Side-chain swaps in a minibinder against a bacterial DUF3240 family protein

The target was a bacterial protein of the DUF3240 family, or possibly one domain of it.

Target sequence: MKFLIITSVKEHEKDVLNLFKKAKITAFSDVDINGFKTNSAENLIDNWFSNSTDKIRSTLFFTFTEKEKIAVLLEAFKQFNQQKNLINPLRAIVLDVAQFI

Starting binder sequence: SNLSEEEELEEVKALAKKIEAKINEKRRLQGNPPVVEFDEEDIEEQVKETGPEEVMEMFMAALQALIRLLENQ

Modelled complex:
Amino acid sequence: MKFLIITSVKEHEKDVLNLFKKAKITAFSDVDINGFKTNSAENLIDNWFSNSTDKIRSTLFFTFTEKEKIAVLLEAFKQFNQQKNLINPLRAIVLDVAQFI
Amino acid sequence: SNLSEEEELEEVKALAKKIEAKINEKRRLQGNPPVVEFDEEDIEEQVKETGPEEVMEMFMAALQALIRLLENQ
């Protein structure tokens, strides 16, 4: 069992949902968040508490899923990012879970 | 901030514990067992492979999302 964290700009929210369907990931949570500009990452923590109009509207997705589905999804994410040549690419972190019941 | 490598790793681990706590709080409120625990050795590998700044960015985004979900209950 793995824990998957994904961020996407709001423009690509539907694309992420379609990629989830292709990977057969059907149980997940999504929440609107304020993203960071990639060119100004030095103030990452301050951007969480700022009400700046320069923030990029984003969506965070998270779920627990199996490694086989993650492998399918991450390959699709890599291809999506390359095909679109995105300034704000889809991002993913995968954590191993030592205990899950 | 110009933290040492050890200080950056400890900050990442502290963020991971906060994510773990928020996930377990959400699971408890949903009637699920609140016993999710992340593997610290895997977190250390993620920091080495990805970089502590990117891991911190993703973890801070996850905390923001979990806090918003809990506030809407």

All structures and outcomes described here were computed, and none was measured in an assay.

The first candidate carried D42I, in the binder's second helix. Of the two, the starting design was predicted to be much the better binder. D42 had hydrogen-bonded to the backbone of the target's D96, despite their like charges. Branched, nonpolar isoleucine cannot make that side-chain bond, which may explain why the variant could not be placed reliably.

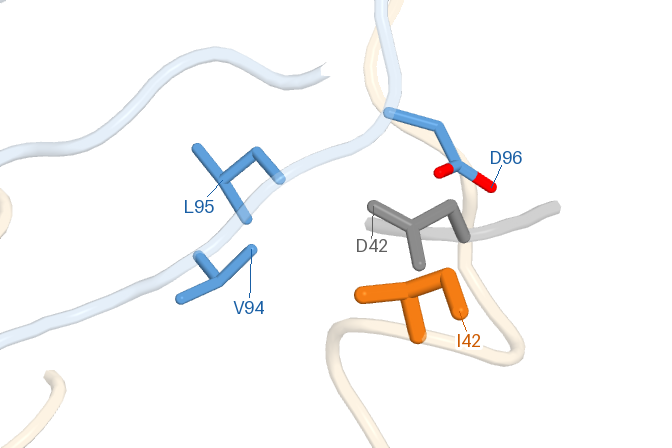
D42I is shown near the target's V94, L95 and D96, with the old side chain gray, the new one orange and target residues blue. In every panel, a dashed line is a polar contact in that particular model; the discussion ignores those that don't recur across predictions.

Against the target, the V35D candidate performed better than the starting design in prediction, and it became the working design. In this binder loop, valine had rested on the target's terminal I101, whereas aspartate lay against F100. A polar group may suit the end of the target chain, although the shifted contact alone did not explain the gain.

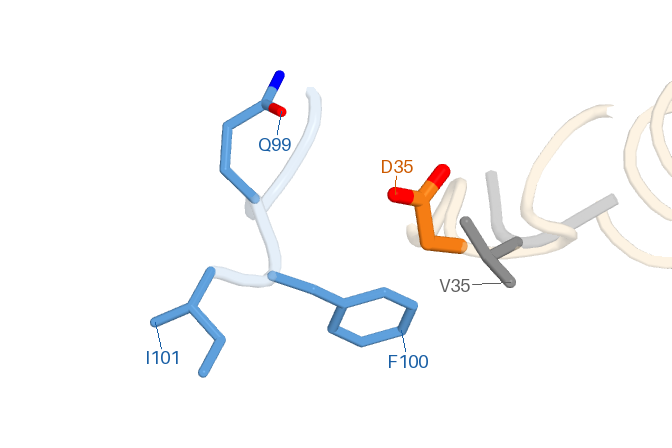
V35D is shown with the target's Q99, F100 and I101.

Versus the working design, E54K, in the third helix, was predicted to be a far weaker binder. The glutamate had formed a salt bridge with the target's R91. Lysine put a positive charge beside that arginine, presumably turning attraction into repulsion.

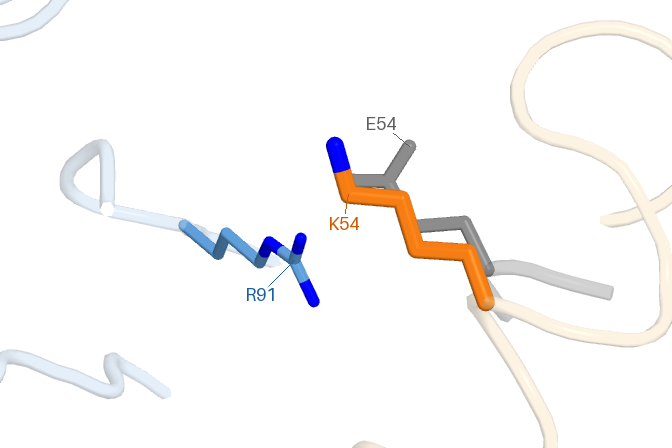
E54K is shown beside the target's R91.

For E57L, a turn further along, the computed verdict was a severely impaired binder. Leucine preserved the packing against the target's L44 but gave up this position's own salt bridge to R91. Nonpolar contact apparently could not replace what the glutamate supplied.

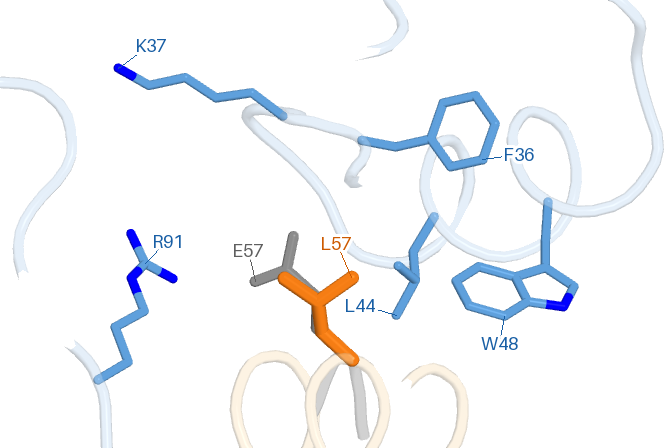
E57L is shown among the target's F36, K37, L44, W48 and R91.

With D42S, binding was expected to be stronger, and the swap joined V35D in the working design. Serine kept the hydrogen bond to the backbone of the target's D96 and also packed against L95, while the binder's Q46 reached target I93. A small hydroxyl side chain probably supplied the bond without the cost of neighbouring negative charges.

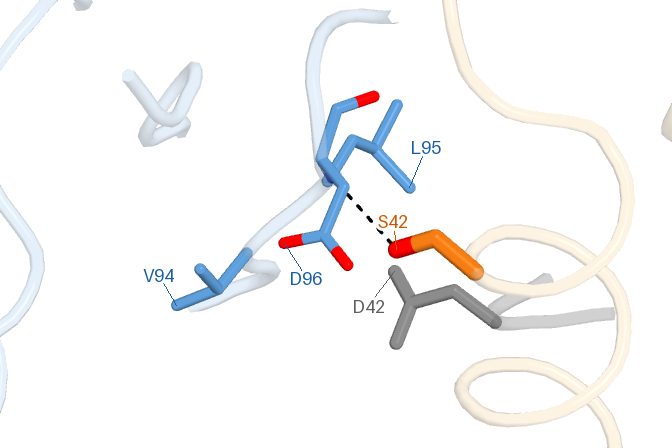
D42S is shown with the target's V94, L95 and D96.

The interface of S42K+I43Q+E57A was predicted to bind far worse. No dependable pose emerged. The swaps removed the serine that bonded to target D96, an isoleucine that grazed L95, and the glutamate that paired with R91 and lay against F36 and L44. Their separate effects could not be resolved.

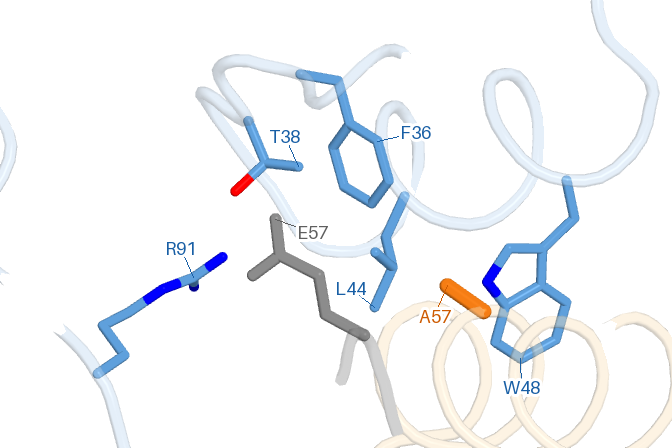
E57A, overlaid on the earlier design's pose, is shown with the target's F36, T38, L44, W48 and R91.

Between I23L+K26L+L69M and the working design, the model favored the candidate, and all three swaps were carried forward. In the first helix, L23 still met the target's F3 and F64, and position 26 had no lasting target contact before or after. In the third, M69 retained target V31 and F62. Elsewhere, the binder's M56 and M60 gained target L44, while its Q46 lost a hydrogen bond to the V94 backbone. Nonpolar packing may have improved, but no single swap could be credited.

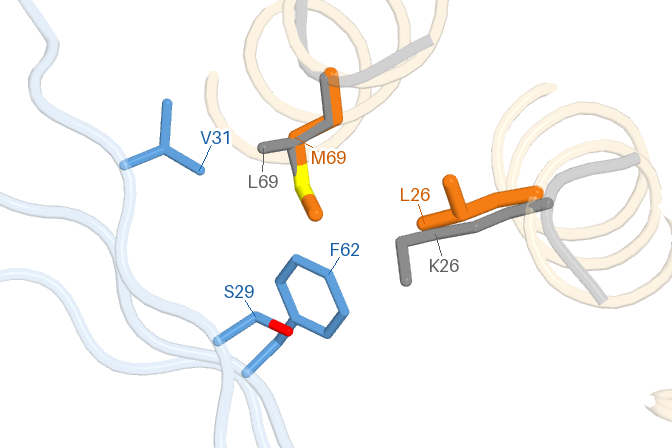
L69M and K26L are shown with the target's S29, V31 and F62.

The F38M candidate performed worse in prediction than the working design. Methionine occupied the same loop site against the target's F3 and L95, but a flexible chain may fill it less well than a flat ring. Despite some new contacts elsewhere, the binder's E54 lost its packing with target R91, as did M56 and M60 with L44.

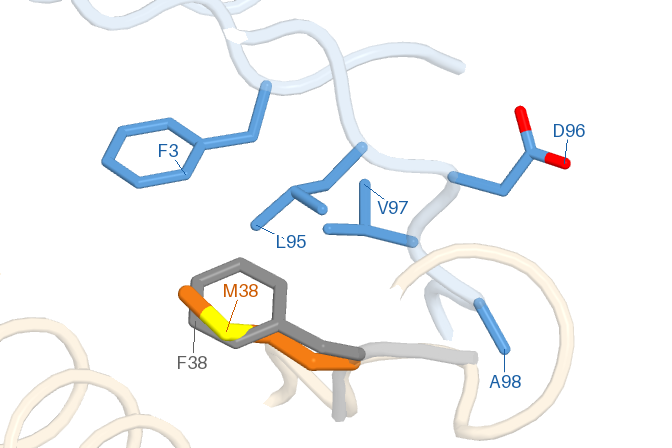
F38M is shown with the target's F3, L95, D96, V97 and A98.

Relative to the working design, E37K+F59Y+R68Q was modelled as the weaker binder. K37 kept the main-chain hydrogen bonds to target A98 and Q99 but no longer packed on Q99. Y59 held target I93 and L95 but lost I5, while Q68 kept the bond to the D32 backbone and added V31. Tyrosine's hydroxyl may have been unwelcome in a nonpolar site, though that swap was not tested alone.

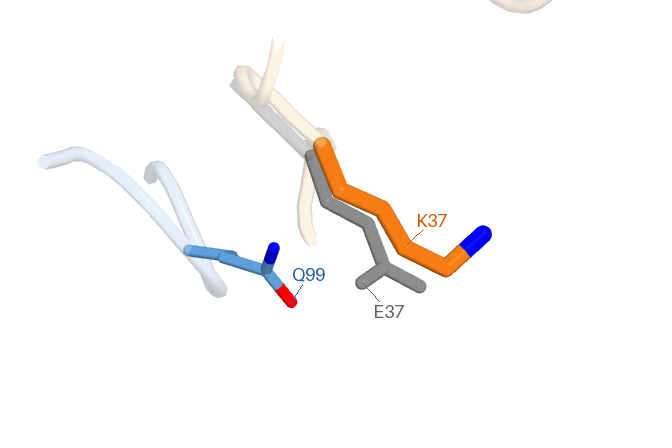
E37K is shown beside the target's Q99.

The predicted verdict on F38R+Q64E+L66I was a greatly impaired binder. The original residues had rested on target F3 and L95, on W48, and on F62, respectively, and the variant found no reliable placement. Arginine in the nonpolar site of F38 was a plausible cause, but the two third-helix swaps could also have contributed.

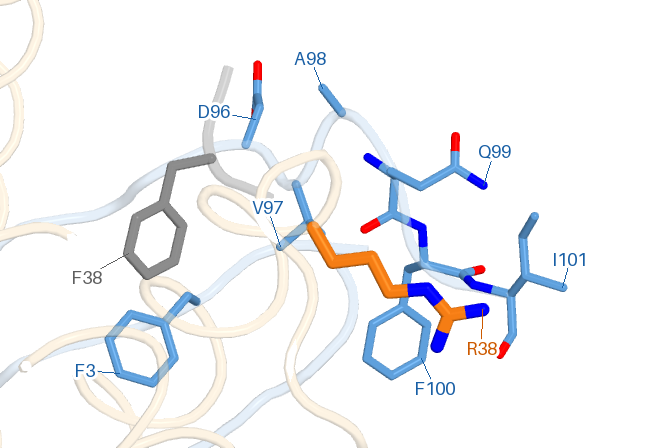
F38R, overlaid on the earlier design's pose, is shown with the target's F3 and residues D96 to I101.

For M58I, expected binding was about on par with the working design, which was retained. This third-helix methionine had spanned the target's strands at I5 to T7 and R91 to I93. The shorter isoleucine kept I5, R91 and I93, suggesting that nonpolar contact with these residues was sufficient.

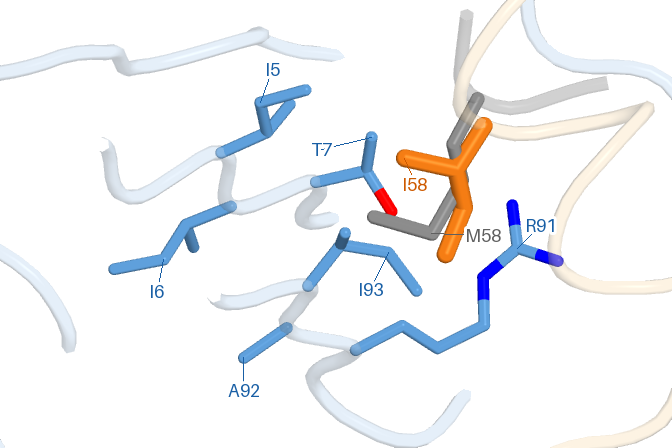
M58I is shown with the target's I5, I6, T7, R91, A92 and I93.

With A61L, also in the third helix, the modelled interface bound much as before, and the swap was not kept. Alanine had only brushed the target's I33, W48 and L60. Leucine packed against I33, while the binder's M56 lost target L44. There seemed to be room for a larger side chain, but no net reward.

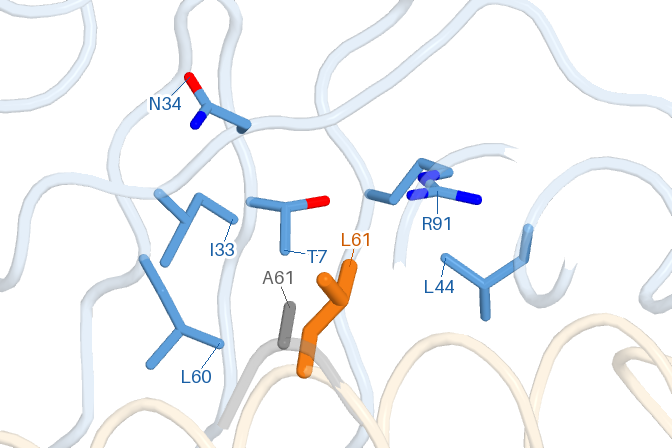
A61L is shown with the target's T7, I33, N34, L44, L60 and R91.

Of D35N and the working design, neither was clearly the better predicted binder, so aspartate stayed. In the working design, D35 touched target F100 and I101 and hydrogen-bonded to the I101 backbone. Asparagine lay against Q99 and I101 without that bond, while the binder's Q46 regained its bond to target V94. The negative charge thus appeared dispensable.

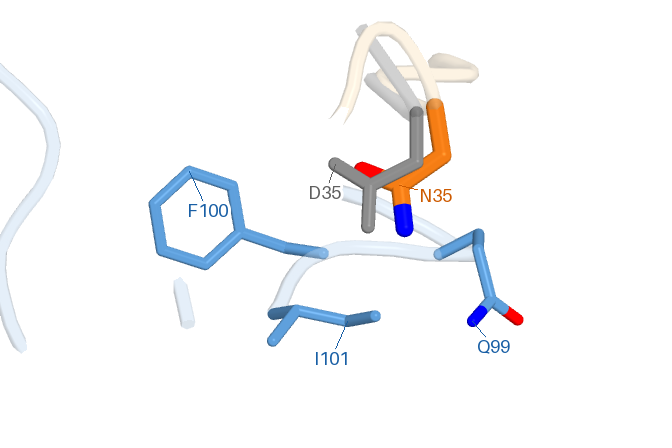
D35N is shown with the target's Q99, F100 and I101.

The S42W candidate performed far worse in the model than the working design. Tryptophan spread across target K2, V94, L95 and D96, moving the backbone hydrogen bond from D96 to V94. The binder's Q46 lost target I93 and V94, and its D35 lost F100. The bulky ring probably displaced neighbouring contacts, consistent with a preference for a small polar residue here.

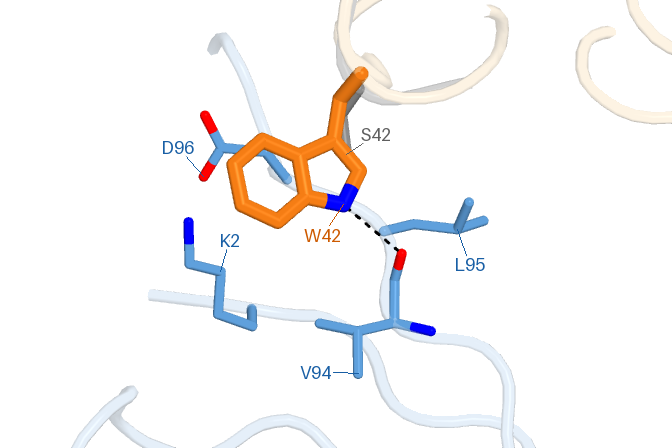
S42W is shown with the target's K2, V94, L95 and D96.

Versus the working design, R27Y+E57K+A65K was predicted to bind far more weakly. The binder shifted on the target. In the first helix, Y27 packed on target F64, which arginine had merely skimmed. K57 lost both target L44 and the salt bridge to R91, and K65 met I33 where alanine had met V31. Charge reversal at 57 and crowding at 65 were both plausible causes, but neither was isolated.

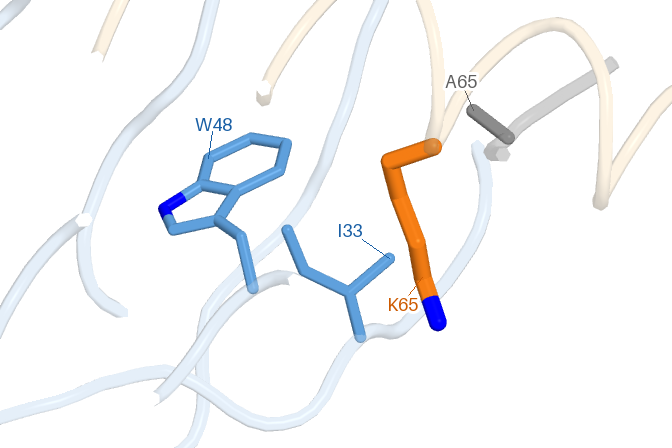
A65K is shown with the target's I33 and W48, with the old binder laid onto the new pose.

For L66R, the computed verdict was a heavily impaired binder. This third-helix leucine had packed against the target's F62, and with arginine the complex could not be modelled with confidence. A long, charged side chain was probably a poor match for that hydrophobic surface.

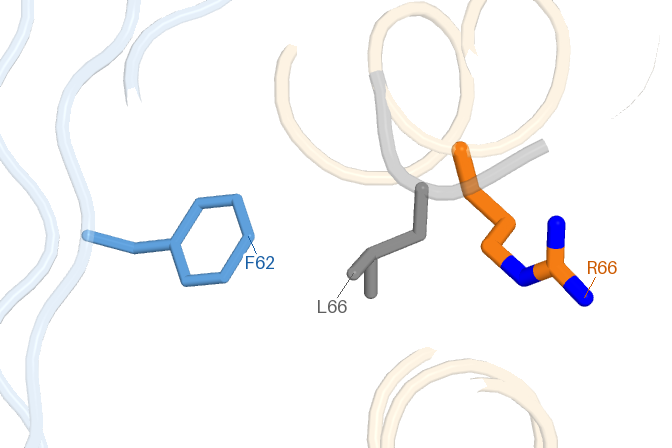
L66R is shown beside the target's F62.

For E53D+E54I+M56F, binding was expected to be roughly unchanged, and the working design stood. Position 53 had no persistent target contact in either form, I54 only grazed target R91, and F56 lost methionine's contact with L44. The binder's E57 also lost its salt bridge to R91, and its M60 left target L44 and W48. The contacts did not explain this tolerance, which suggested that the bridge was not always essential and that E54K had suffered mainly from its positive charge.

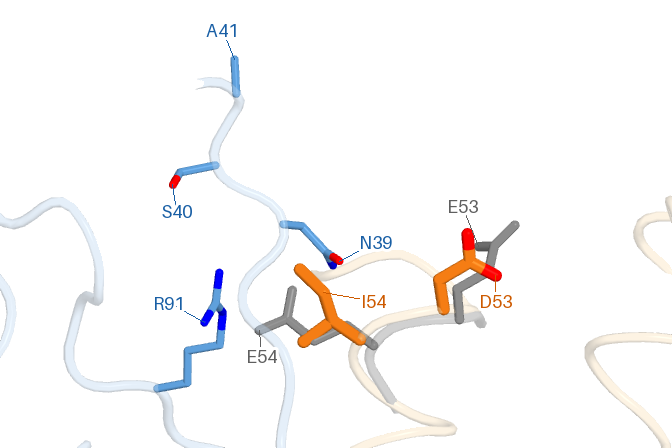
E54I and E53D are shown with the target's N39, S40, A41 and R91.

The best design overall carried I23L+K26L+V35D+D42S+L69M. It had a confidently modelled interface and was predicted to bind far better than the starting design.

Final binder sequence: SNLSEEEELEEVKALAKKIEAKLNELRRLQGNPPDVEFDEESIEEQVKETGPEEVMEMFMAALQALIRMLENQ

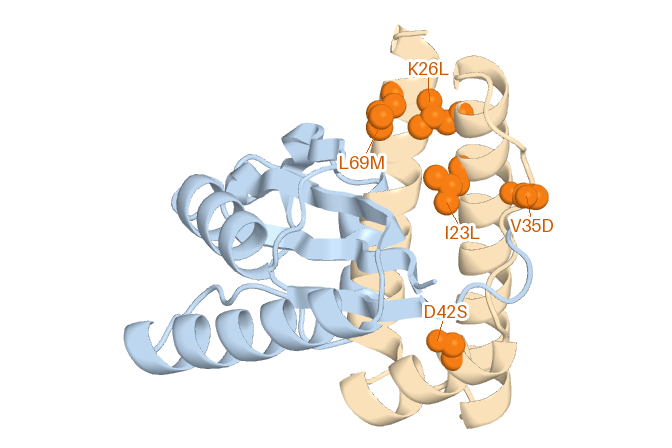
The final complex is shown with the target pale blue, the binder pale orange and the side chains that differ from the start as orange spheres.

The predictions favored a binder that covered the target's hydrophobic strands with nonpolar side chains: L23 on F3 and F64, F38 on F3 and L95, methionine or isoleucine at 58 and F59 on I5 and I93, and L66 and M69 on F62. An aromatic ring was preferred to methionine at binder position 38, and M60 and Q64 covered the target's helical W48.

Along the target's terminal stretch, the favored designs made main-chain hydrogen bonds through binder residues 37 and 39, with aspartate or asparagine at 35 and a small, neutral hydrogen-bonding residue, serine, at 42. Near the target's R91 they kept glutamate at binder position 57 and a residue without positive charge at 54. The predictions disfavored isoleucine or tryptophan at 42, lysine at 54, leucine at 57 and arginine at 66, and, less certainly because they came with other swaps, positive charges at 38, 42, 57 and 65.